Substitutions in a minibinder against a bacterial aldolase

The target is the bifunctional 4-hydroxy-2-oxoglutarate aldolase/2-dehydro-3-deoxy-phosphogluconate aldolase from Bacillota.

Target sequence: MKQAILTKMMDGGVVAVVRKIDRDKVMQVIEAIVDGGISGIEITLDSDGALDMIREANLAFKGQAVVGAGTVLDAQSANMAIHAGAEFIFSPTMNTETILTANRYGKIVIPGVFTPTEILQAQQAGADLVKIFPASVLGPTFIKDVKGPLAHVNMMPTGGVSLSNTAEYIRAGAAAVGVGGSLLRKDLIAEKRYSELQSLAKQYCDEVQKGRHALVNSN

Starting binder sequence: MDERLEKLLEKFEEKVKGMSKEEMAEFIKSFIEALNSPEFRELFPYEFVEEIKEDAEEFLEWLENGYLSEEEIKRQAAGYFLAYALMEEYLEEQ

Computed backbone of the complex, before any changes:
């Protein structure tokens, strides 16, 4: 169960961060990016009506995308999100109680980490993959350097990920990328330009595949 | 890992250890202001700056509302000090 969900979430290689999107648009936005090939949907708990959004999206996109919760700041919030239907828990910090709570329910947990020591501690606490911050200023070289001694840790750079650097992060050894506003552009959403959102989501997925093909061919 | 990067991380971890919540909030506000400056906007891609700014604004909200432990706050703040230092260094090299 958990391993199949992790495989599905990472198959497309992009986790879309859905933060504070208007309730009257959010389901159409998610539909557009799922139709574009994105298979990981993170709904942040600081979004208005987040638990209801998680429940609705989980039902609507079952079998197409994995829906999880982001901005999960403690174990109680993790518990609430899990009972709303979240299949993964993204926490911005390394919080052991949150990790244990997600694992108790067989849910994927993704703590935010900063140093190689934190990466190892998160893995030892049972994290399934780690969010790397600040990915944008450390660049793909950091991922490559950490991946060497921590080869079995799945890493997801987040923050400052764009079309121009996605393939490079994947080539450096990232398992997936987390993408927020550069994918879920406020102008496209405000103007209900859902076909352009779908196209943009496809471009991100294509960049992941480009990185994966380059990695396989160079090995 | 780059020895220089490791030393910078240690420096900022030690720096934030002695900072108050108010001092960290003031730094994050300064960083957000810098991210809006023409210098950073012209040098770094739009989506790059916007995602970092959104992350920093979210952290500021958590800090001001007391959502994180002191340890979590200081760990995150050190990351922002590092991010700002690296971006300024890149700017100065142009």
């Amino acid at each position: 169960m958990k391993q199949a969900i992790l495989t599905k979430m990472m198959d497309g290689g992009v986790v879309a961060v859905v933060r504070k999107i208007d309730r009257d648009k959010v389901m159409q936005v998610i539909e557009a990016i799922v139709d574009g090939g994105i298979s990981g949907i993170e709904i942040t708990l600081d979004s208005d009506g987040a638990l209801d959004m998680i429940r609705e999206a989980n039902l609507a996109f079952k079998g197409q995308a994995v829906v999880g919760a982001g901005t999960v700041l403690d174990a109680q919030s993790a518990n609430m999100a899990i009972h709303a239907g979240a299949e993964f828990i993204f926490s911005p910090t390394m919080n052991t109680e949150t990790i244990l709570t997600a694992n108790r329910y067989g849910k994927i947990v993704i703590p935010g980490v900063f140093t190689p020591t934190e990466i190892l501690q998160a893995q030892q606490a049972g994290a399934d993959l780690v969010k790397i911050f600040p990915a944008s200023v450390l660049g793909p070289t950091f991922i490559k350097d950490v991946k060497g001694p921590l080869a079995h840790v799945n890493m997801m750079p987040t923050g400052g990920v764009s079309l121009s650097n996605t393939a490079e992060y994947i080539r450096a050894g990232a398992a997936a990328v987390g993408v927020g506003g550069s994918l879920l552009r406020k102008d496209l959403i405000a103007e209900k330009r859902y076909s352009e959102l779908q196209s943009l989501a496809k471009q991100y997925c294509d960049e992941v595949q480009k990185g994966r093909h380059a990695l396989v061919n160079s090995n | 890992m780059d020895e220089r990067l490791e030393k910078l991380l240690e420096k900022f971890e030690e720096k934030v250890k002695g900072m108050s919540k108010e001092e960290m909030a003031e730094f994050i506000k300064s960083f957000i202001e810098a991210l809006n400056s023409p210098e950073f906007r012209e040098l770094f891609p739009y989506e790059f700056v916007e995602e970092i700014k959104e992350d920093a604004e979210e952290f500021l909200e958590w800090l001001e509302n007391g959502y994180l432990s002191e340890e979590e706050i200081k760990r995150q703040a050190a990351g922002y000090f590092l991010a700002y230092a690296l971006m300024e260094e890149y700017l100065e090299e142009q």

Every structure and every change in binding described here is a computer prediction, with nothing measured at the bench.

What does R75Q do to the starting binder? Arg75, in the binder's fifth helix, lies against the target's Glu118 and forms a salt bridge with it.

Prediction: The design ranks higher and becomes the parent sequence. Gln75 gives up the salt bridge but still rests on Glu118, and it hydrogen bonds to the backbone of the target's Met94. Elsewhere, binder Met87 loses touch with target Val137. A shorter, neutral amide may fit this spot better than a long cation.

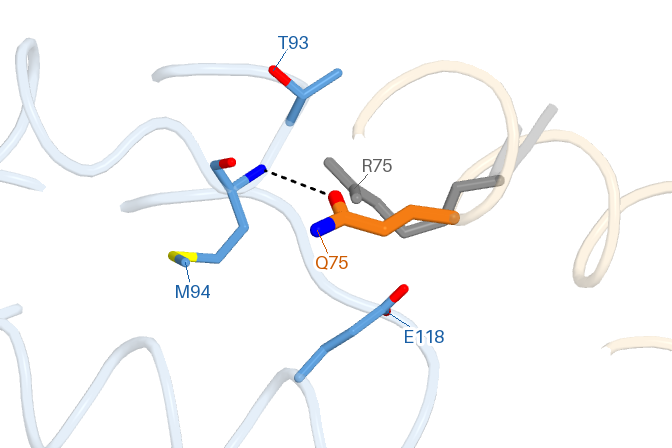
R75Q near target Thr93, Met94 and Glu118, with the old side chain gray, the new one orange and target residues blue. Only one of the repeated predictions is pictured each time, with dashes for its possible hydrogen bonds; only those that persist from model to model count as bonds in the text.

How do D2S and E72R fare together? Asp2, at the binder's N-terminus, grazes the target's Asp145. Glu72, in the fifth helix, sits against target Thr93 and hydrogen bonds to it and to Asn95.

Prediction: The pair ranks far lower, and no reliable complex emerges. Arginine cannot accept hydrogen bonds as glutamate does, which makes E72R the likelier cause, though the two are not separated.

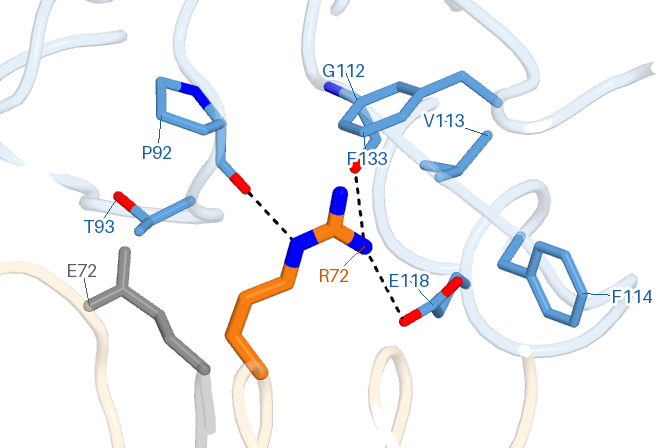
E72R with target Pro92, Thr93, Phe114 and Glu118.

What follows from E13N with L68A? Glu13, in the binder's first helix, brushes target Thr115, while the loop residue Leu68 lightly touches target Leu73 and Thr93.

Prediction: This design ranks lower, with an uncertain binding position. Such faint contacts do not explain the drop.

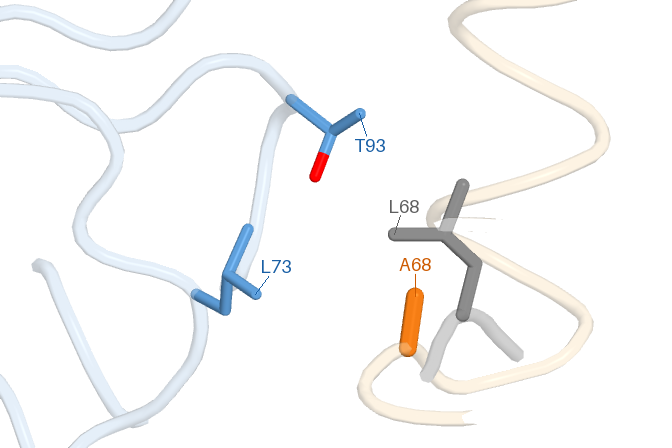
L68A beside target Leu73 and Thr93.

What happens with E51H and Q75V? Glu51, in the binder's fourth helix, lies on target Gly159 and hydrogen bonds to the backbone of Gly160. Gln75 touches the target's Met94 backbone and Glu118.

Prediction: The substitutions are predicted to be very harmful together, leaving no trustworthy pose. Valine has no side-chain hydrogen bond to offer, and histidine may suit the glycine loop poorly. Either could be responsible.

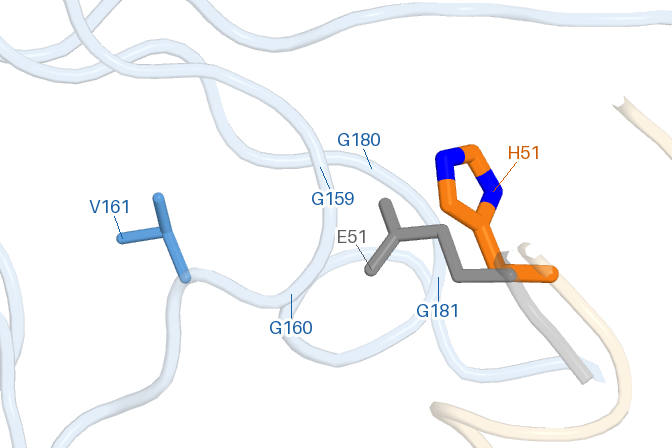
E51H overlaid on the parent's pose, with target Gly159, Gly160 and Val161.

How does the binder respond to D55T with E72R? Asp55, in the fourth helix, rests against target Phe133, and Glu72 bonds to target Thr93 and Asn95.

Prediction: It ranks far lower and cannot be placed with confidence. Both designs containing E72R have dropped sharply, which casts suspicion on the arginine and leaves the effect of D55T unknown.

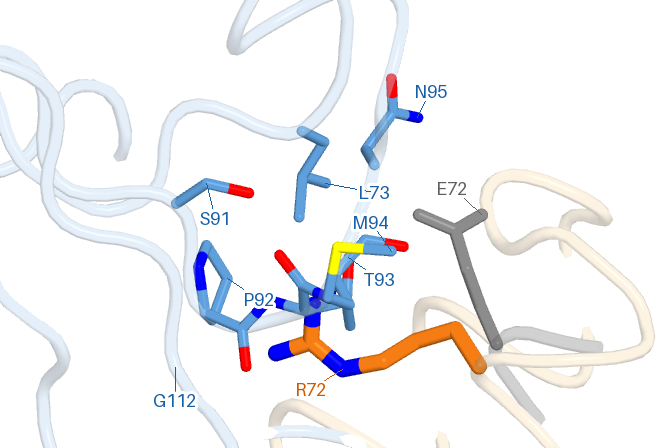
E72R superimposed on the parent's pose, near target Pro92, Thr93, Met94 and Asn95.

What about E72H paired with L82R? Alongside Glu72 and its bonds to target Thr93 and Asn95, this changes Leu82, which leans from the fifth helix onto target Phe114.

Prediction: The design ranks much lower, without a dependable binding mode. Histidine may fail to reproduce the glutamate's bonds, and arginine brings charge to a hydrophobic contact.

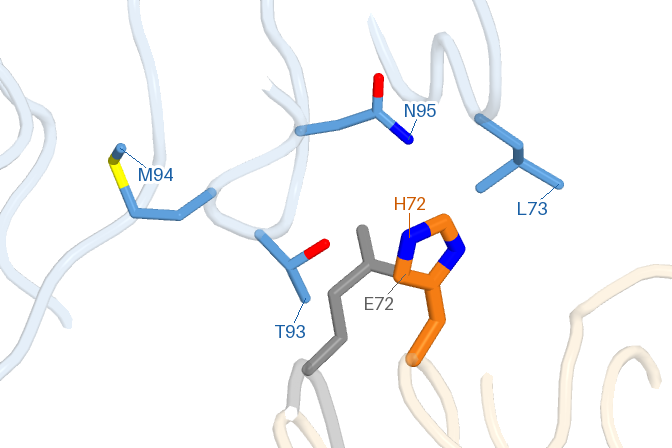
E72H among target Leu73, Thr93, Met94 and Asn95.

What comes of E51Q and Q76E, which trade an acid and an amide? Binder Glu51 bonds to the target's Gly160 backbone. Gln76, in the fifth helix, lies on target Thr93 and hydrogen bonds to the backbone of Pro92.

Prediction: The trade is predicted to be strongly harmful, and the pose is unreliable. Proline's backbone offers only a carbonyl acceptor, to which glutamine can donate but charged glutamate cannot. Losing the charge at position 51 may also matter.

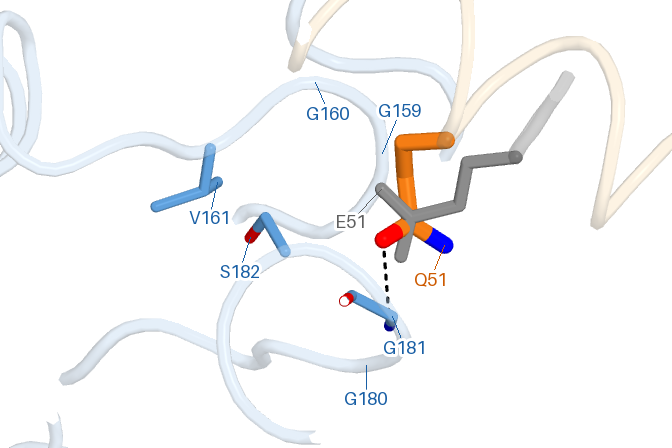
E51Q beside target Gly159, Gly160, Gly181 and Ser182.

How do L82R and A83F affect the complex? These neighbors in the binder's fifth helix make nonpolar contacts, Leu82 with target Phe114 and Ala83 with target Val137.

Prediction: They rank far lower, with no convincing pose. Charge at position 82, present in both L82R designs, may be costly, and phenylalanine may not fit where alanine does.

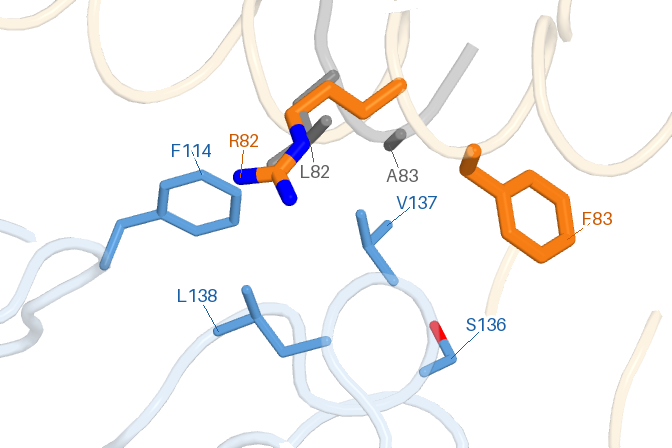
L82R and A83F with target Phe114, Ser136, Val137 and Leu138.

What is the effect of E51D with Y90R? Binder Glu51 meets target Gly159 and Gly160, while Tyr90, late in the fifth helix, has no lasting contact with the target.

Prediction: The design ranks higher, and both substitutions enter the parent sequence. Asp51 keeps the bond to the Gly160 backbone and now nestles against both glycines. Binder Met87 regains target Val137, while Arg90 makes no stable contact. A shorter acid may fit the loop more snugly, although Y90R could contribute indirectly.

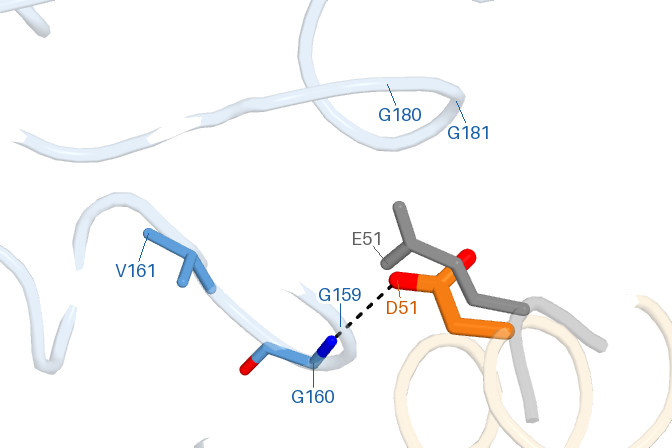
E51D with target Gly159, Gly160, Val161, Gly180 and Gly181.

Where do D51K and E54Q lead? Binder Asp51 sits on the target's glycine loop, and Glu54, a helical turn away, forms a salt bridge with target Arg19.

Prediction: They rank much lower, and the model cannot settle on a complex. Lysine cannot accept a hydrogen bond from the backbone, and glutamine cannot form the salt bridge, so both are plausible causes.

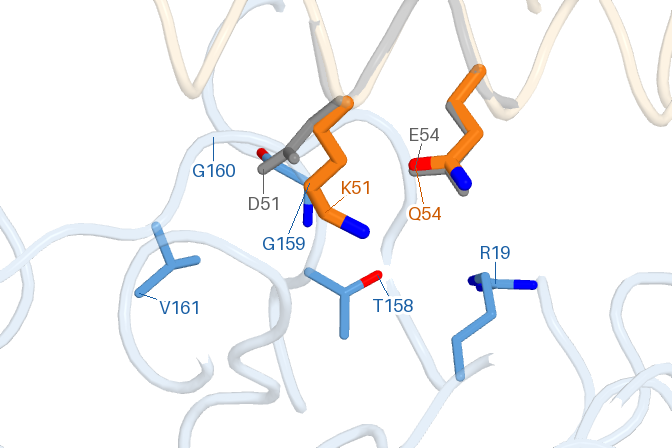
D51K and E54Q laid over the parent's pose, with target Arg19, Thr158, Gly159 and Gly160.

What do E58N and E93A bring? Glu58, in the binder's fourth helix, makes a salt bridge with target Arg19 but also lies near the negative Asp46. Binder Glu93, near the C-terminus, has no persistent target contact.

Prediction: The pair is predicted to be helpful and is carried forward. Asn58 only skims Arg19 and Asp46, and Ala93 makes no regular contact. Relief from repulsion may outweigh the lost salt bridge, though E58N is not tested alone.

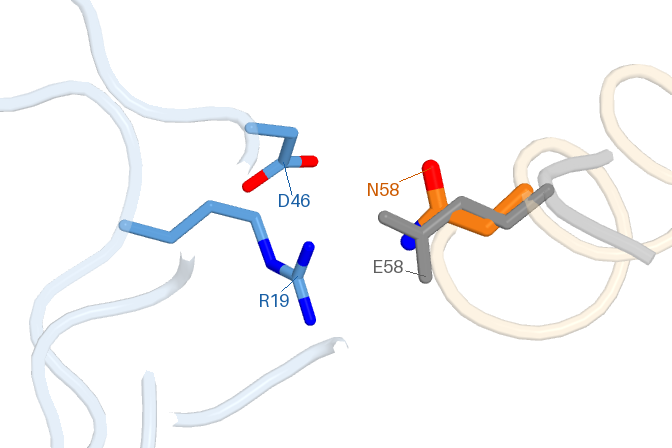
E58N near target Arg19 and Asp46.

How do L9I and F48M compare with the parent sequence? Leu9, in the binder's first helix, touches target Phe114 and Thr115. Phe48, in the fourth, covers target Ser136 and Val137.

Prediction: This design ranks higher and takes over as the parent sequence. Ile9 retains only Thr115, Met48 keeps both partners, and binder Ile52 now reaches target Pro134. Flexible methionine may let the helix settle closer, but the credit cannot be divided between the substitutions.

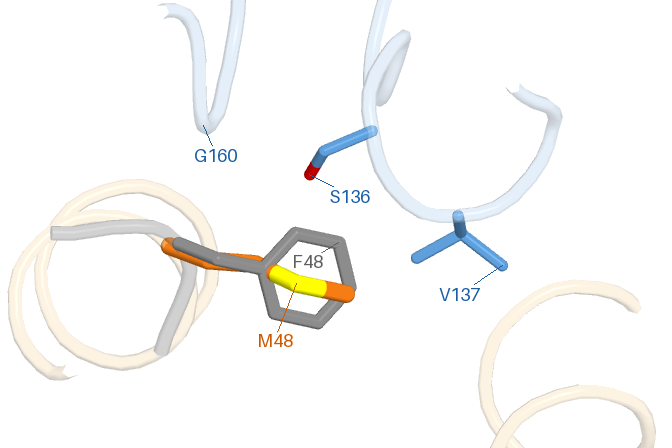
F48M with target Ser136, Val137 and Gly160.

What results from E54L and M87E? Binder Glu54 lies along target Arg19 in a salt bridge, and Met87, in the fifth helix, contacts target Val137.

Prediction: The ranking is far lower. Leu54 still touches Arg19 but cannot pair with its charge, and Glu87 has no stable target contact. Binder Ile52 and Leu86 lose target Pro134 and Val137, respectively, although binder Gln75 picks up the target's Met94 again. The lost salt bridge and thinner hydrophobic packing probably both count.

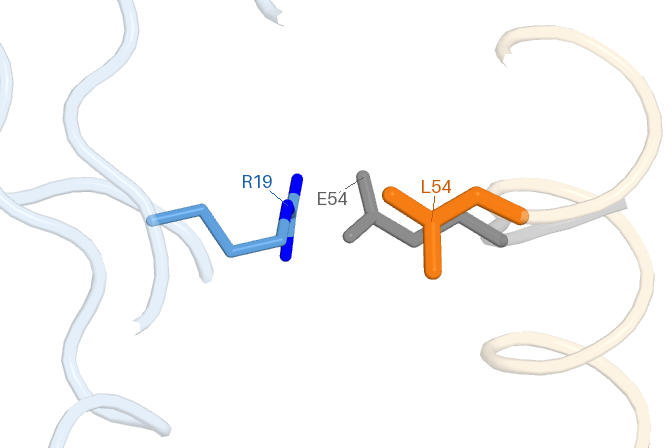
E54L next to target Arg19.

What happens when D2R accompanies A83R? Binder Asp2 makes glancing contact with target Asp145, and Ala83 sits against target Val137.

Prediction: The combination is predicted to be very harmful. Arg2 still only grazes Asp145. Arg83 lies against target Phe114 and Phe133 instead of Val137, and binder Tyr80 loses Phe133. Binder Leu5 gains target Leu138, and binder Glu13 is no longer close to target Glu118, but these do not compensate. As with A83F, bulk at position 83 may be the trouble, though neither is tested alone.

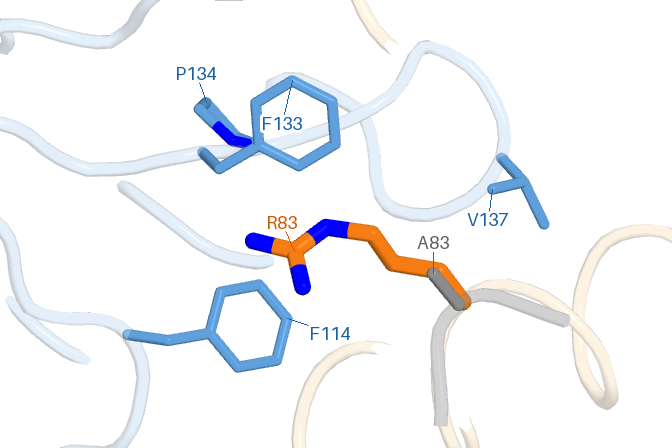
A83R among target Phe114, Phe133, Pro134 and Val137.

How do E3P and D55E fare? Glu3, at the start of the binder's first helix, has no sustained target contact, and Asp55 rests on target Phe133.

Prediction: The design ranks higher, and both substitutions are kept. Glu55 holds on to Phe133 and adds salt bridges with target Arg19 and Lys131, while Pro3 makes no lasting contact. The longer acid's reach is the likely explanation, though proline can also suit the start of a helix.

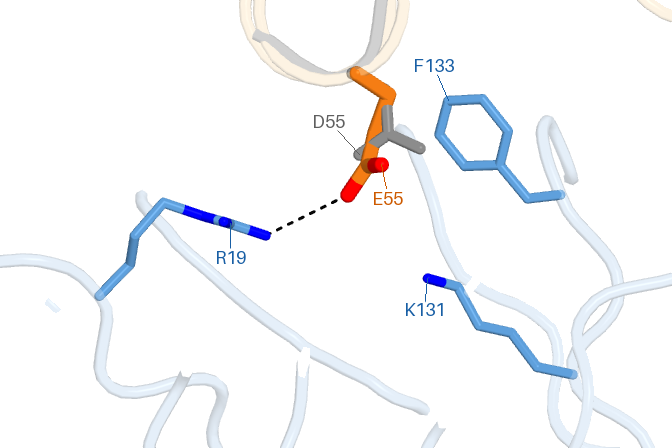
D55E with target Arg19, Lys131 and Phe133.

This design is the best overall and ranks far higher than the start, with a confidently predicted interface. It carries E3P, L9I, F48M, E51D, D55E, E58N, R75Q, Y90R and E93A.

Final binder sequence: MDPRLEKLIEKFEEKVKGMSKEEMAEFIKSFIEALNSPEFRELFPYEMVEDIKEEAENFLEWLENGYLSEEEIKQQAAGYFLAYALMEERLEAQ

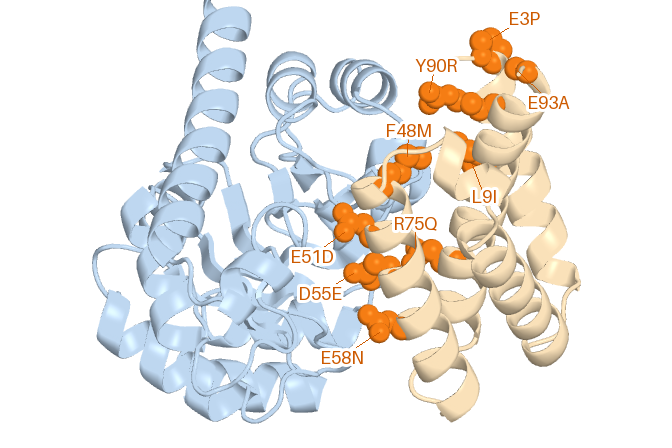
The whole final complex, with the target pale blue, the binder pale orange and the side chains that differ from the start as orange spheres.

The predictions favor a binder that grips this target mainly through its fourth and fifth helices, though most of the evidence comes from paired substitutions. On the fourth, they favor well-placed acids: Asp51 at the target's Gly159 and Gly160, Glu54 at Arg19, and Glu55 reaching Arg19 and Lys131. Position 58, near target Asp46, appears to prefer a neutral side chain. On the fifth, they favor Glu72 for hydrogen bonds to target Thr93 and Asn95, Gln76 as a donor to the Pro92 backbone, and glutamine over arginine at position 75.

Nonpolar contacts complete the modelled interface. Binder Met48, Ala83, Leu86 and Met87 gather around target Val137, Leu82 meets Phe114, and Ile52 meets Pro134. Binder Trp62 and Tyr67 on target Leu73, Tyr80 on Phe133, and Met1 and Leu5 on Phe142 also take part, but are never varied. The predictions argue against giving up the acids at binder positions 51, 54 and 72, putting an acid at 76, adding charge at 82 or 87, or placing a large side chain at 83.